The target is an HTH LytTR-type domain-containing protein from Emticicia.

Target sequence: MMNTVKILHKKRVFADEIVMLKGNVNYTELHFKNGKKIILAKTLKILYSTFSEHGFFRINRSNAVNIRYLSKTLENYAVVKLVNNVELNVSRRRRKHLKEFIYETTNI

Starting nanobody, numbered sequentially along the chain: DVQLQESGGGLVQAGGSLRLSCAASGSISDFFLMGWWRQAPGKEREFVARIISERDTDLADSVKGRFTISIDSAENTLALQMNRLKPEDTAVYYCFAFQLDKYWGQGTQVTVSS

Predicted starting complex, target first:
Amino acid sequence: MMNTVKILHKKRVFADEIVMLKGNVNYTELHFKNGKKIILAKTLKILYSTFSEHGFFRINRSNAVNIRYLSKTLENYAVVKLVNNVELNVSRRRRKHLKEFIYETTNI
Amino acid sequence: DVQLQESGGGLVQAGGSLRLSCAASGSISDFFLMGWWRQAPGKEREFVARIISERDTDLADSVKGRFTISIDSAENTLALQMNRLKPEDTAVYYCFAFQLDKYWGQGTQVTVSS
């Protein structure tokens, strides 16, 4: 059973196909694993509230990542690398929480 | 689809050592997180050790100082070195890998006799 997330009134997407959410003030980019992007006129805060139960973690003001697509952590969780080789900074206050989230999401 | 195969289990006397290995189909460096869980009869599966990004290791309190987790890149295996084994360590040990999805091995029995 695949998990879908409602992003618009009549549009749903599969959360496991989205690598990250990138916020730009009043809109958010959904970055898909196949390289496709969808741009929504919703803030990252609003979209993250929808995606947070699907393995997404907000690492800083502008980015939430799907931890399924993490490939590496660097500098003691100060930087994460995604499978598409994108590197993103993790806000200092989020680093310990990110490690804990990884443990919780990958634990049986 | 990823397949994990454990080896190295067996019967050992208390105080002894065993080294478990886990071979993966494909490159082991492709996994974000790998680890070992164990399950004793009548108990829930419990965490033993994990390694994140091939370098950040974490061990359960009950095995710290006795067990070591490592990746052997040359052999393309995940290893668990188990020293000073106790009867309480008796369990089926499962290899675990995570990248995109969660993958489990079939398990290898470790029996520690007193």

All structures and binding changes here were predicted by computation, and none was confirmed by measurement.

## R55A

The R55A variant was predicted to bring no gain and no loss in binding. In the binder's CDR2, R55 had hydrogen-bonded to the backbone of target T73, whereas alanine made no lasting contact. Arginine appeared dispensable, but the starting design remained the parent.

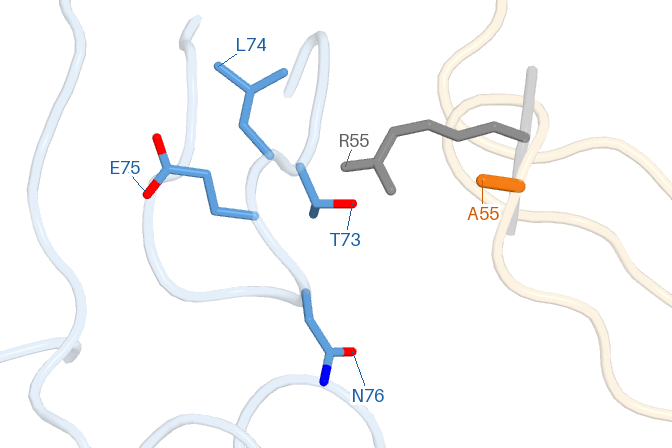
R55A beside target T73, L74, E75 and N76, with the old side chain gray, the new one orange and target residues blue. In every panel, a dashed line is a polar contact in that particular model; the discussion ignores those that don't recur across predictions.

## D56N

The D56N variant was predicted to associate less readily than the parent. D56, also in CDR2, had formed a hydrogen bond to target Y77 and a salt bridge with target K99. Asparagine has a similar shape but no charge, which may explain the loss, although the variant's placement was too uncertain to read its contacts.

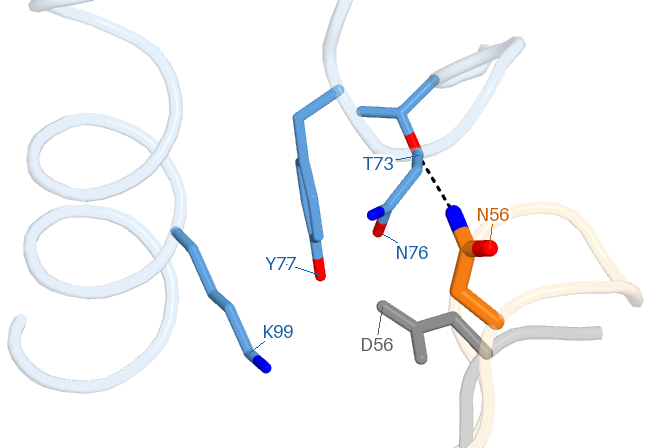
D56N with target T73, N76, Y77 and K99.

## D56E

After D56E, the binder was expected to bind much as before. Glutamate preserved the links to target K99 and Y77 and reached target Y103, while binder D58 lost its hydrogen bond to that tyrosine. Charge seemed to matter more than length, and aspartate stayed.

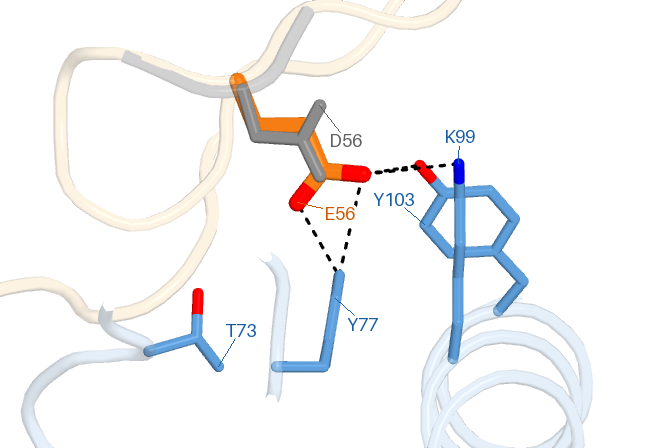
D56E with target T73, Y77, K99 and Y103.

## L100V

The L100V variant was predicted to bind far better and became the parent. This CDR3 position had hydrogen-bonded through its backbone to target R68 and rested against Y69. Valine kept those contacts and also packed against R68. Its compact, branched side chain may fit this target loop more snugly, outweighing the contacts that binder D58 and K102 gave up.

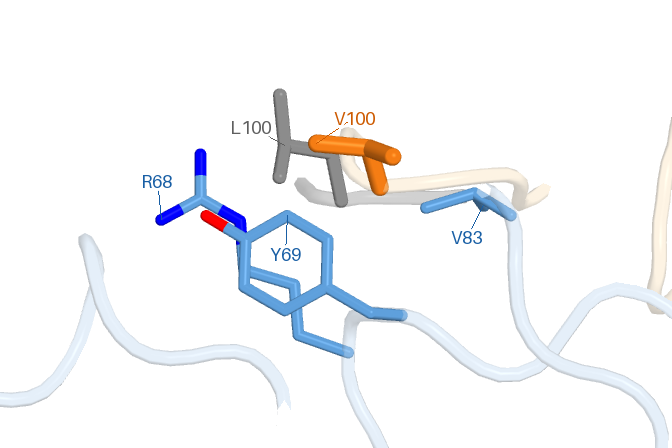
L100V with target R68, Y69 and V83.

## S53Q

The S53Q variant was modelled as associating far less readily than the parent. S53 in CDR2 had hydrogen-bonded to the backbone of T73, on a target strand. Glutamine retained that bond and added contacts along target S71, K72 and T73, though binder D56 stopped packing on target Y77. The extra contacts do not explain the loss, but a longer side chain may crowd the strand.

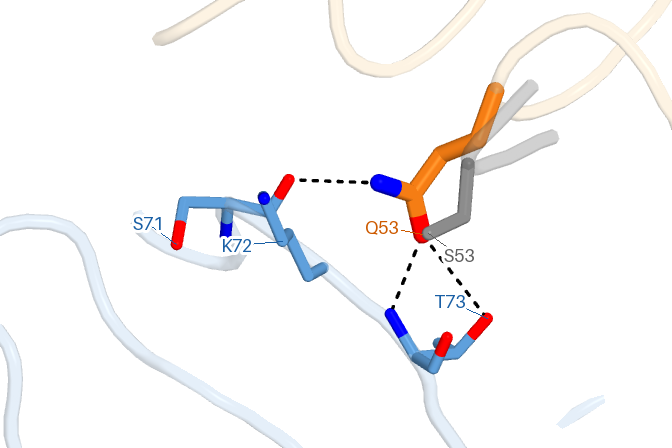
S53Q with target S71, K72 and T73.

## R55Y

After R55Y, the binder was predicted to bind tighter, and the substitution was carried forward. Tyrosine kept arginine's hydrogen bond to the target T73 backbone, bonded to the T73 side chain as well, and lay against T73 and N76. Binder S53 also packed on T73. Since alanine had been neutral, the gain probably came from what the ring added.

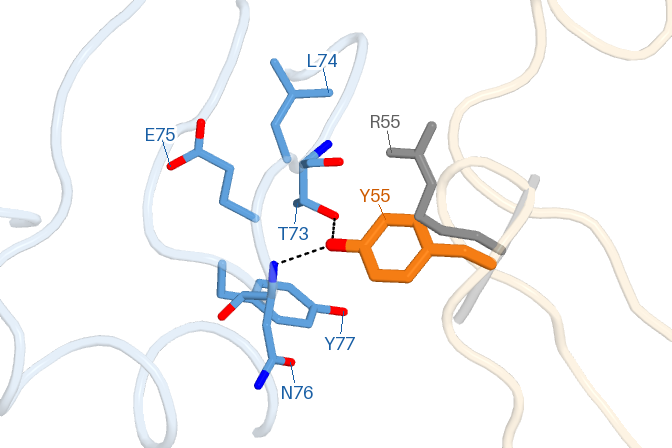
R55Y with target T73, L74, E75, N76 and Y77.

## I52V

The I52V variant was predicted to bind better and became the next parent. In CDR2, isoleucine had packed against Y103 on the target helix, whereas valine only grazed T73, Y77 and Y103. Meanwhile, binder R50 gained a hydrogen bond to the Y103 backbone, and binder D56 gained one to its side chain. Trimming a methyl group may have let these neighbors settle closer.

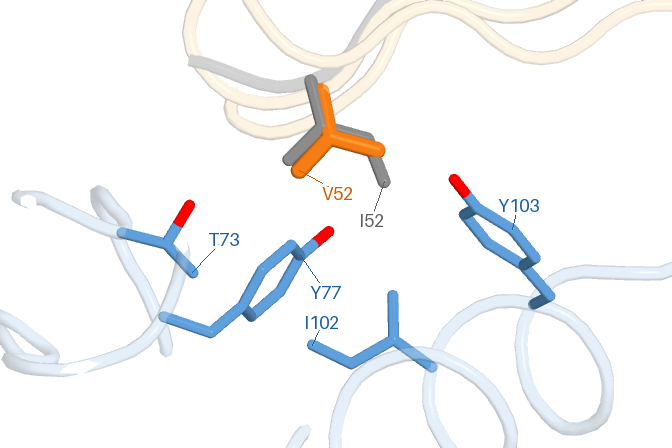
I52V with target T73, Y77, I102 and Y103.

## R50I

The R50I variant was expected to associate less readily than the parent. R50 in CDR2 had both packed on target Y103 and hydrogen-bonded to its backbone. Isoleucine, with no side-chain donor, kept only the packing, and binder D56 lost its bond to Y103 too.

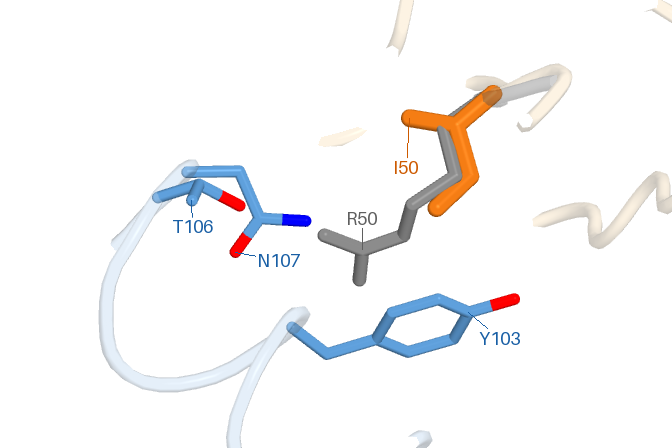
R50I with target Y103, T106 and N107.

## R50L

After R50L, the binder was predicted to bind more loosely. Leucine also packed on target Y103, with the same hydrogen bonds missing. Moving the branch point did not help, suggesting that this site needed arginine's polar tip.

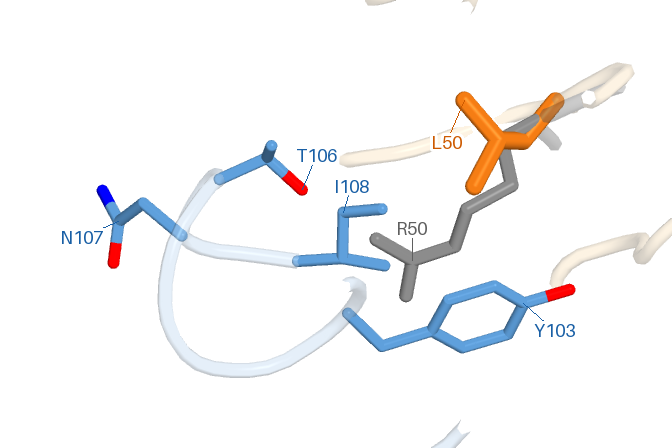
R50L with target Y103, T106, N107 and I108.

## F98Y

The F98Y variant showed no real gain or loss in predicted binding. Either ring at this CDR3 position packed against target T106. The added hydroxyl found no target partner, and binder V100 lost its backbone-to-backbone bond with target R68. Phenylalanine was retained.

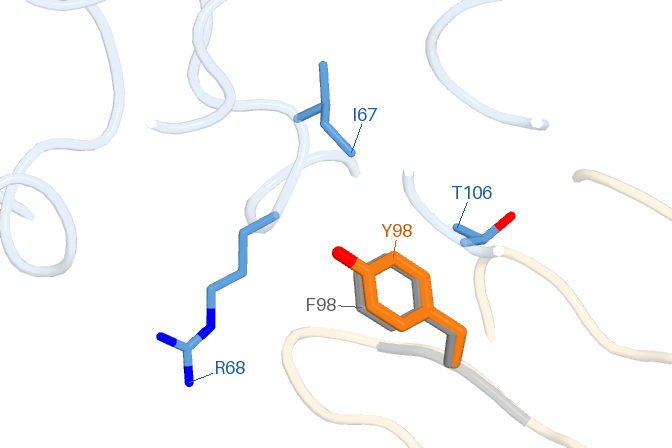
F98Y with target I67, R68 and T106.

## D58T

The D58T variant was predicted to associate less readily than the parent. D58 in CDR2 had rested against target Y103, but threonine had no stable contact. Binder R50 also lost its bond to the Y103 backbone, and binder Y55 its packing on target N76, so aspartate may help position the surrounding loop.

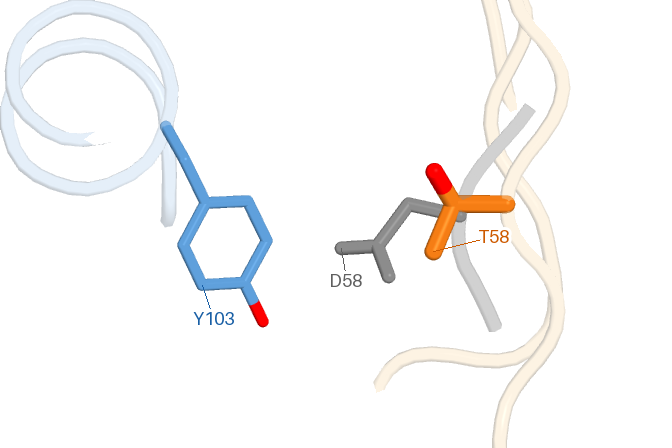
D58T with target Y103.

## V52L

After V52L, the binder was expected to bind far more loosely. Like valine, leucine only brushed target T73, Y77 and Y103, but binder S53 and Y55 both lost their hydrogen bonds to the T73 backbone. With valine ahead of both isoleucine and leucine, the likely reading is that extra bulk here disturbs how CDR2 sits.

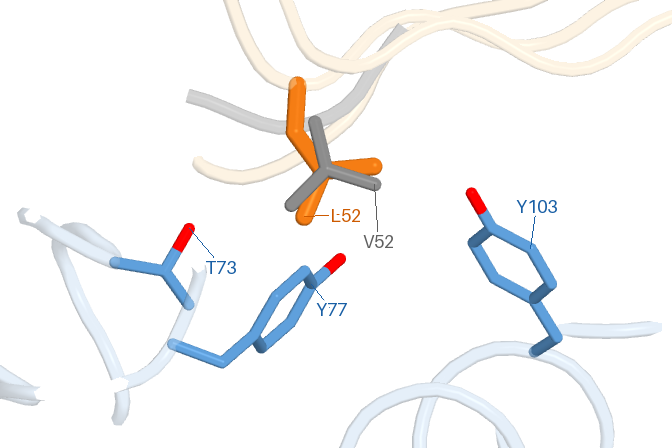
V52L with target T73, Y77 and Y103.

## R50W

The R50W variant was predicted to bind far worse. Tryptophan packed on target Y103 without replacing arginine's bond to its backbone. Binder D56 again lost its bond to Y103, and binder L33 came away from target T106. The rigid ring may have added crowding to the polar losses seen with isoleucine and leucine.

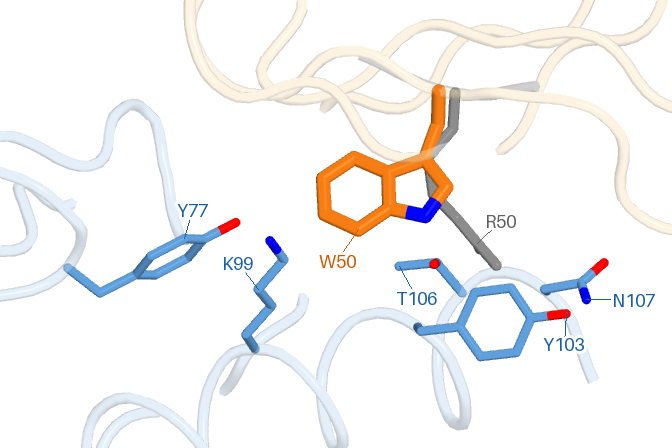
R50W with target Y77, K99, Y103, T106 and N107.

## L33Q

The L33Q variant was modelled as associating about as readily as the parent. In CDR1, leucine's packing on target T106 gave way to a hydrogen bond from glutamine. Binder R50 traded its bond to the target Y103 backbone for bonds to T106 and N107, and binder Y55 reached the target Y77 backbone. These exchanges apparently balanced out, and leucine stayed.

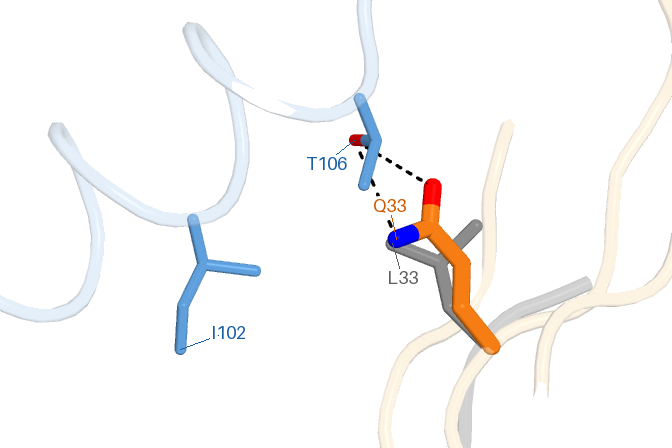
L33Q with target I102 and T106.

## D56V

After D56V, the binder was predicted to bind more loosely. Valine lost the salt bridge to target K99 and the hydrogen bonds to Y77 and Y103, leaving only glancing contact. New bonds from binder S29, Y55 and K102 evidently did not compensate. Together with the asparagine and glutamate variants, this pointed to a need for negative charge.

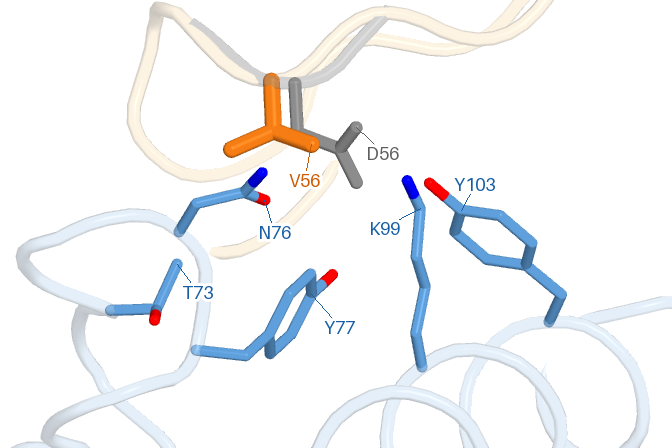
D56V with target T73, N76, Y77, K99 and Y103.

## S53Y

The S53Y variant was predicted to bind far worse. In this parent, serine packed on target T73 and hydrogen-bonded to its backbone and side chain. Tyrosine abandoned T73 to pack against and bond with target K72, while binder R50 lost its bond to the target Y103 backbone. The ring was probably too large for serine's place.

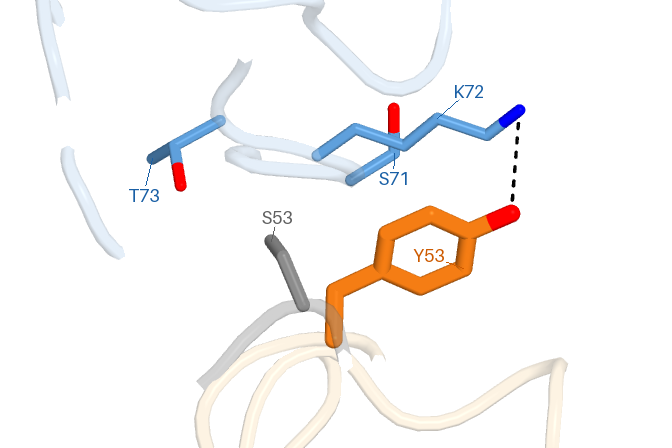
S53Y with target S71, K72 and T73.

## S53Q with Y55 and V52 in place

On the updated parent, the S53Q variant was again expected to associate far less readily. This time glutamine lost serine's contacts with target T73 and only packed on K72, while binder Y55 stopped packing on target T73 and N76. Every enlargement tried here fared badly, consistent with a tight space beside the strand.

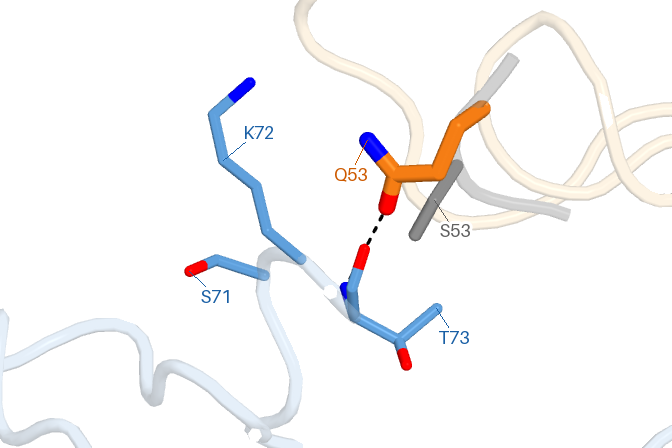
S53Q with target S71, K72 and T73.

## T57V

After T57V, the binder was predicted to bind as before. This CDR2 threonine had only skimmed target Y103, and valine had no persistent target contact. The hydroxyl seemed to contribute little, and the parent was unchanged.

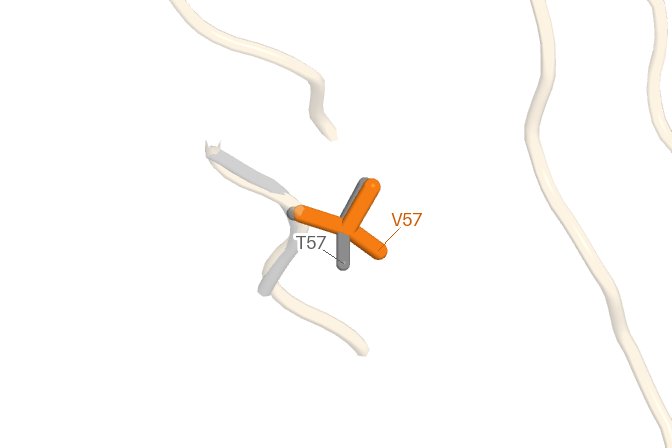
T57V, with no target residue near enough to be drawn.

## What the predictions favor

The best design combined L100V+R55Y+I52V. It was predicted to bind far better than the starting nanobody, with a confidently modelled interface.

Final sequence: DVQLQESGGGLVQAGGSLRLSCAASGSISDFFLMGWWRQAPGKEREFVARIVSEYDTDLADSVKGRFTISIDSAENTLALQMNRLKPEDTAVYYCFAFQVDKYWGQGTQVTVSS

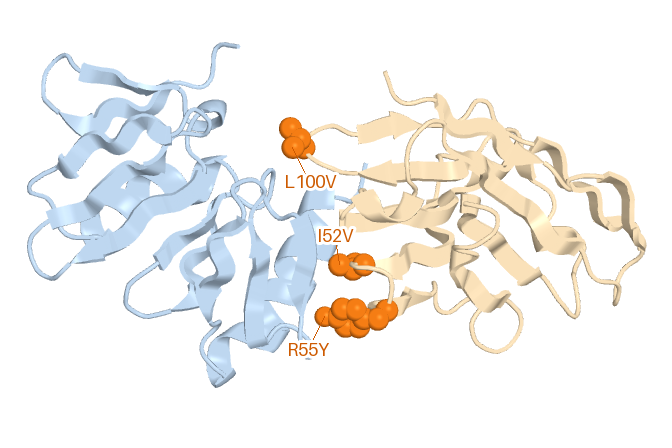
The final complex, with the target pale blue, the binder pale orange and side chains that differ from the start as orange spheres.

Along the target strand around T73, the predictions favor a small serine at binder position 53 and a tyrosine at 55 that can both pack and hydrogen-bond. A compact valine at 52 appears to leave room for both. Binder F32, never varied, covers target L70 through T73 and I102.

Against the target helix, they favor an acidic side chain at binder position 56 to pair with K99, arginine at 50 to reach the backbone of Y103, and aspartate at 58 beside that same tyrosine. At the target's R68 and Y69 loop, valine is preferred to leucine at binder position 100. It is flanked by the untested Q99, which bonds to the target L70 backbone, and D101, which forms a salt bridge with R68.

Binder positions 33 and 98, facing target T106, and the peripheral 57 each tolerated the substitution tried. The changes to avoid, on these predictions, are extra bulk at 52 or 53, loss of charge at 56, hydrophobic replacements for R50 and threonine at 58.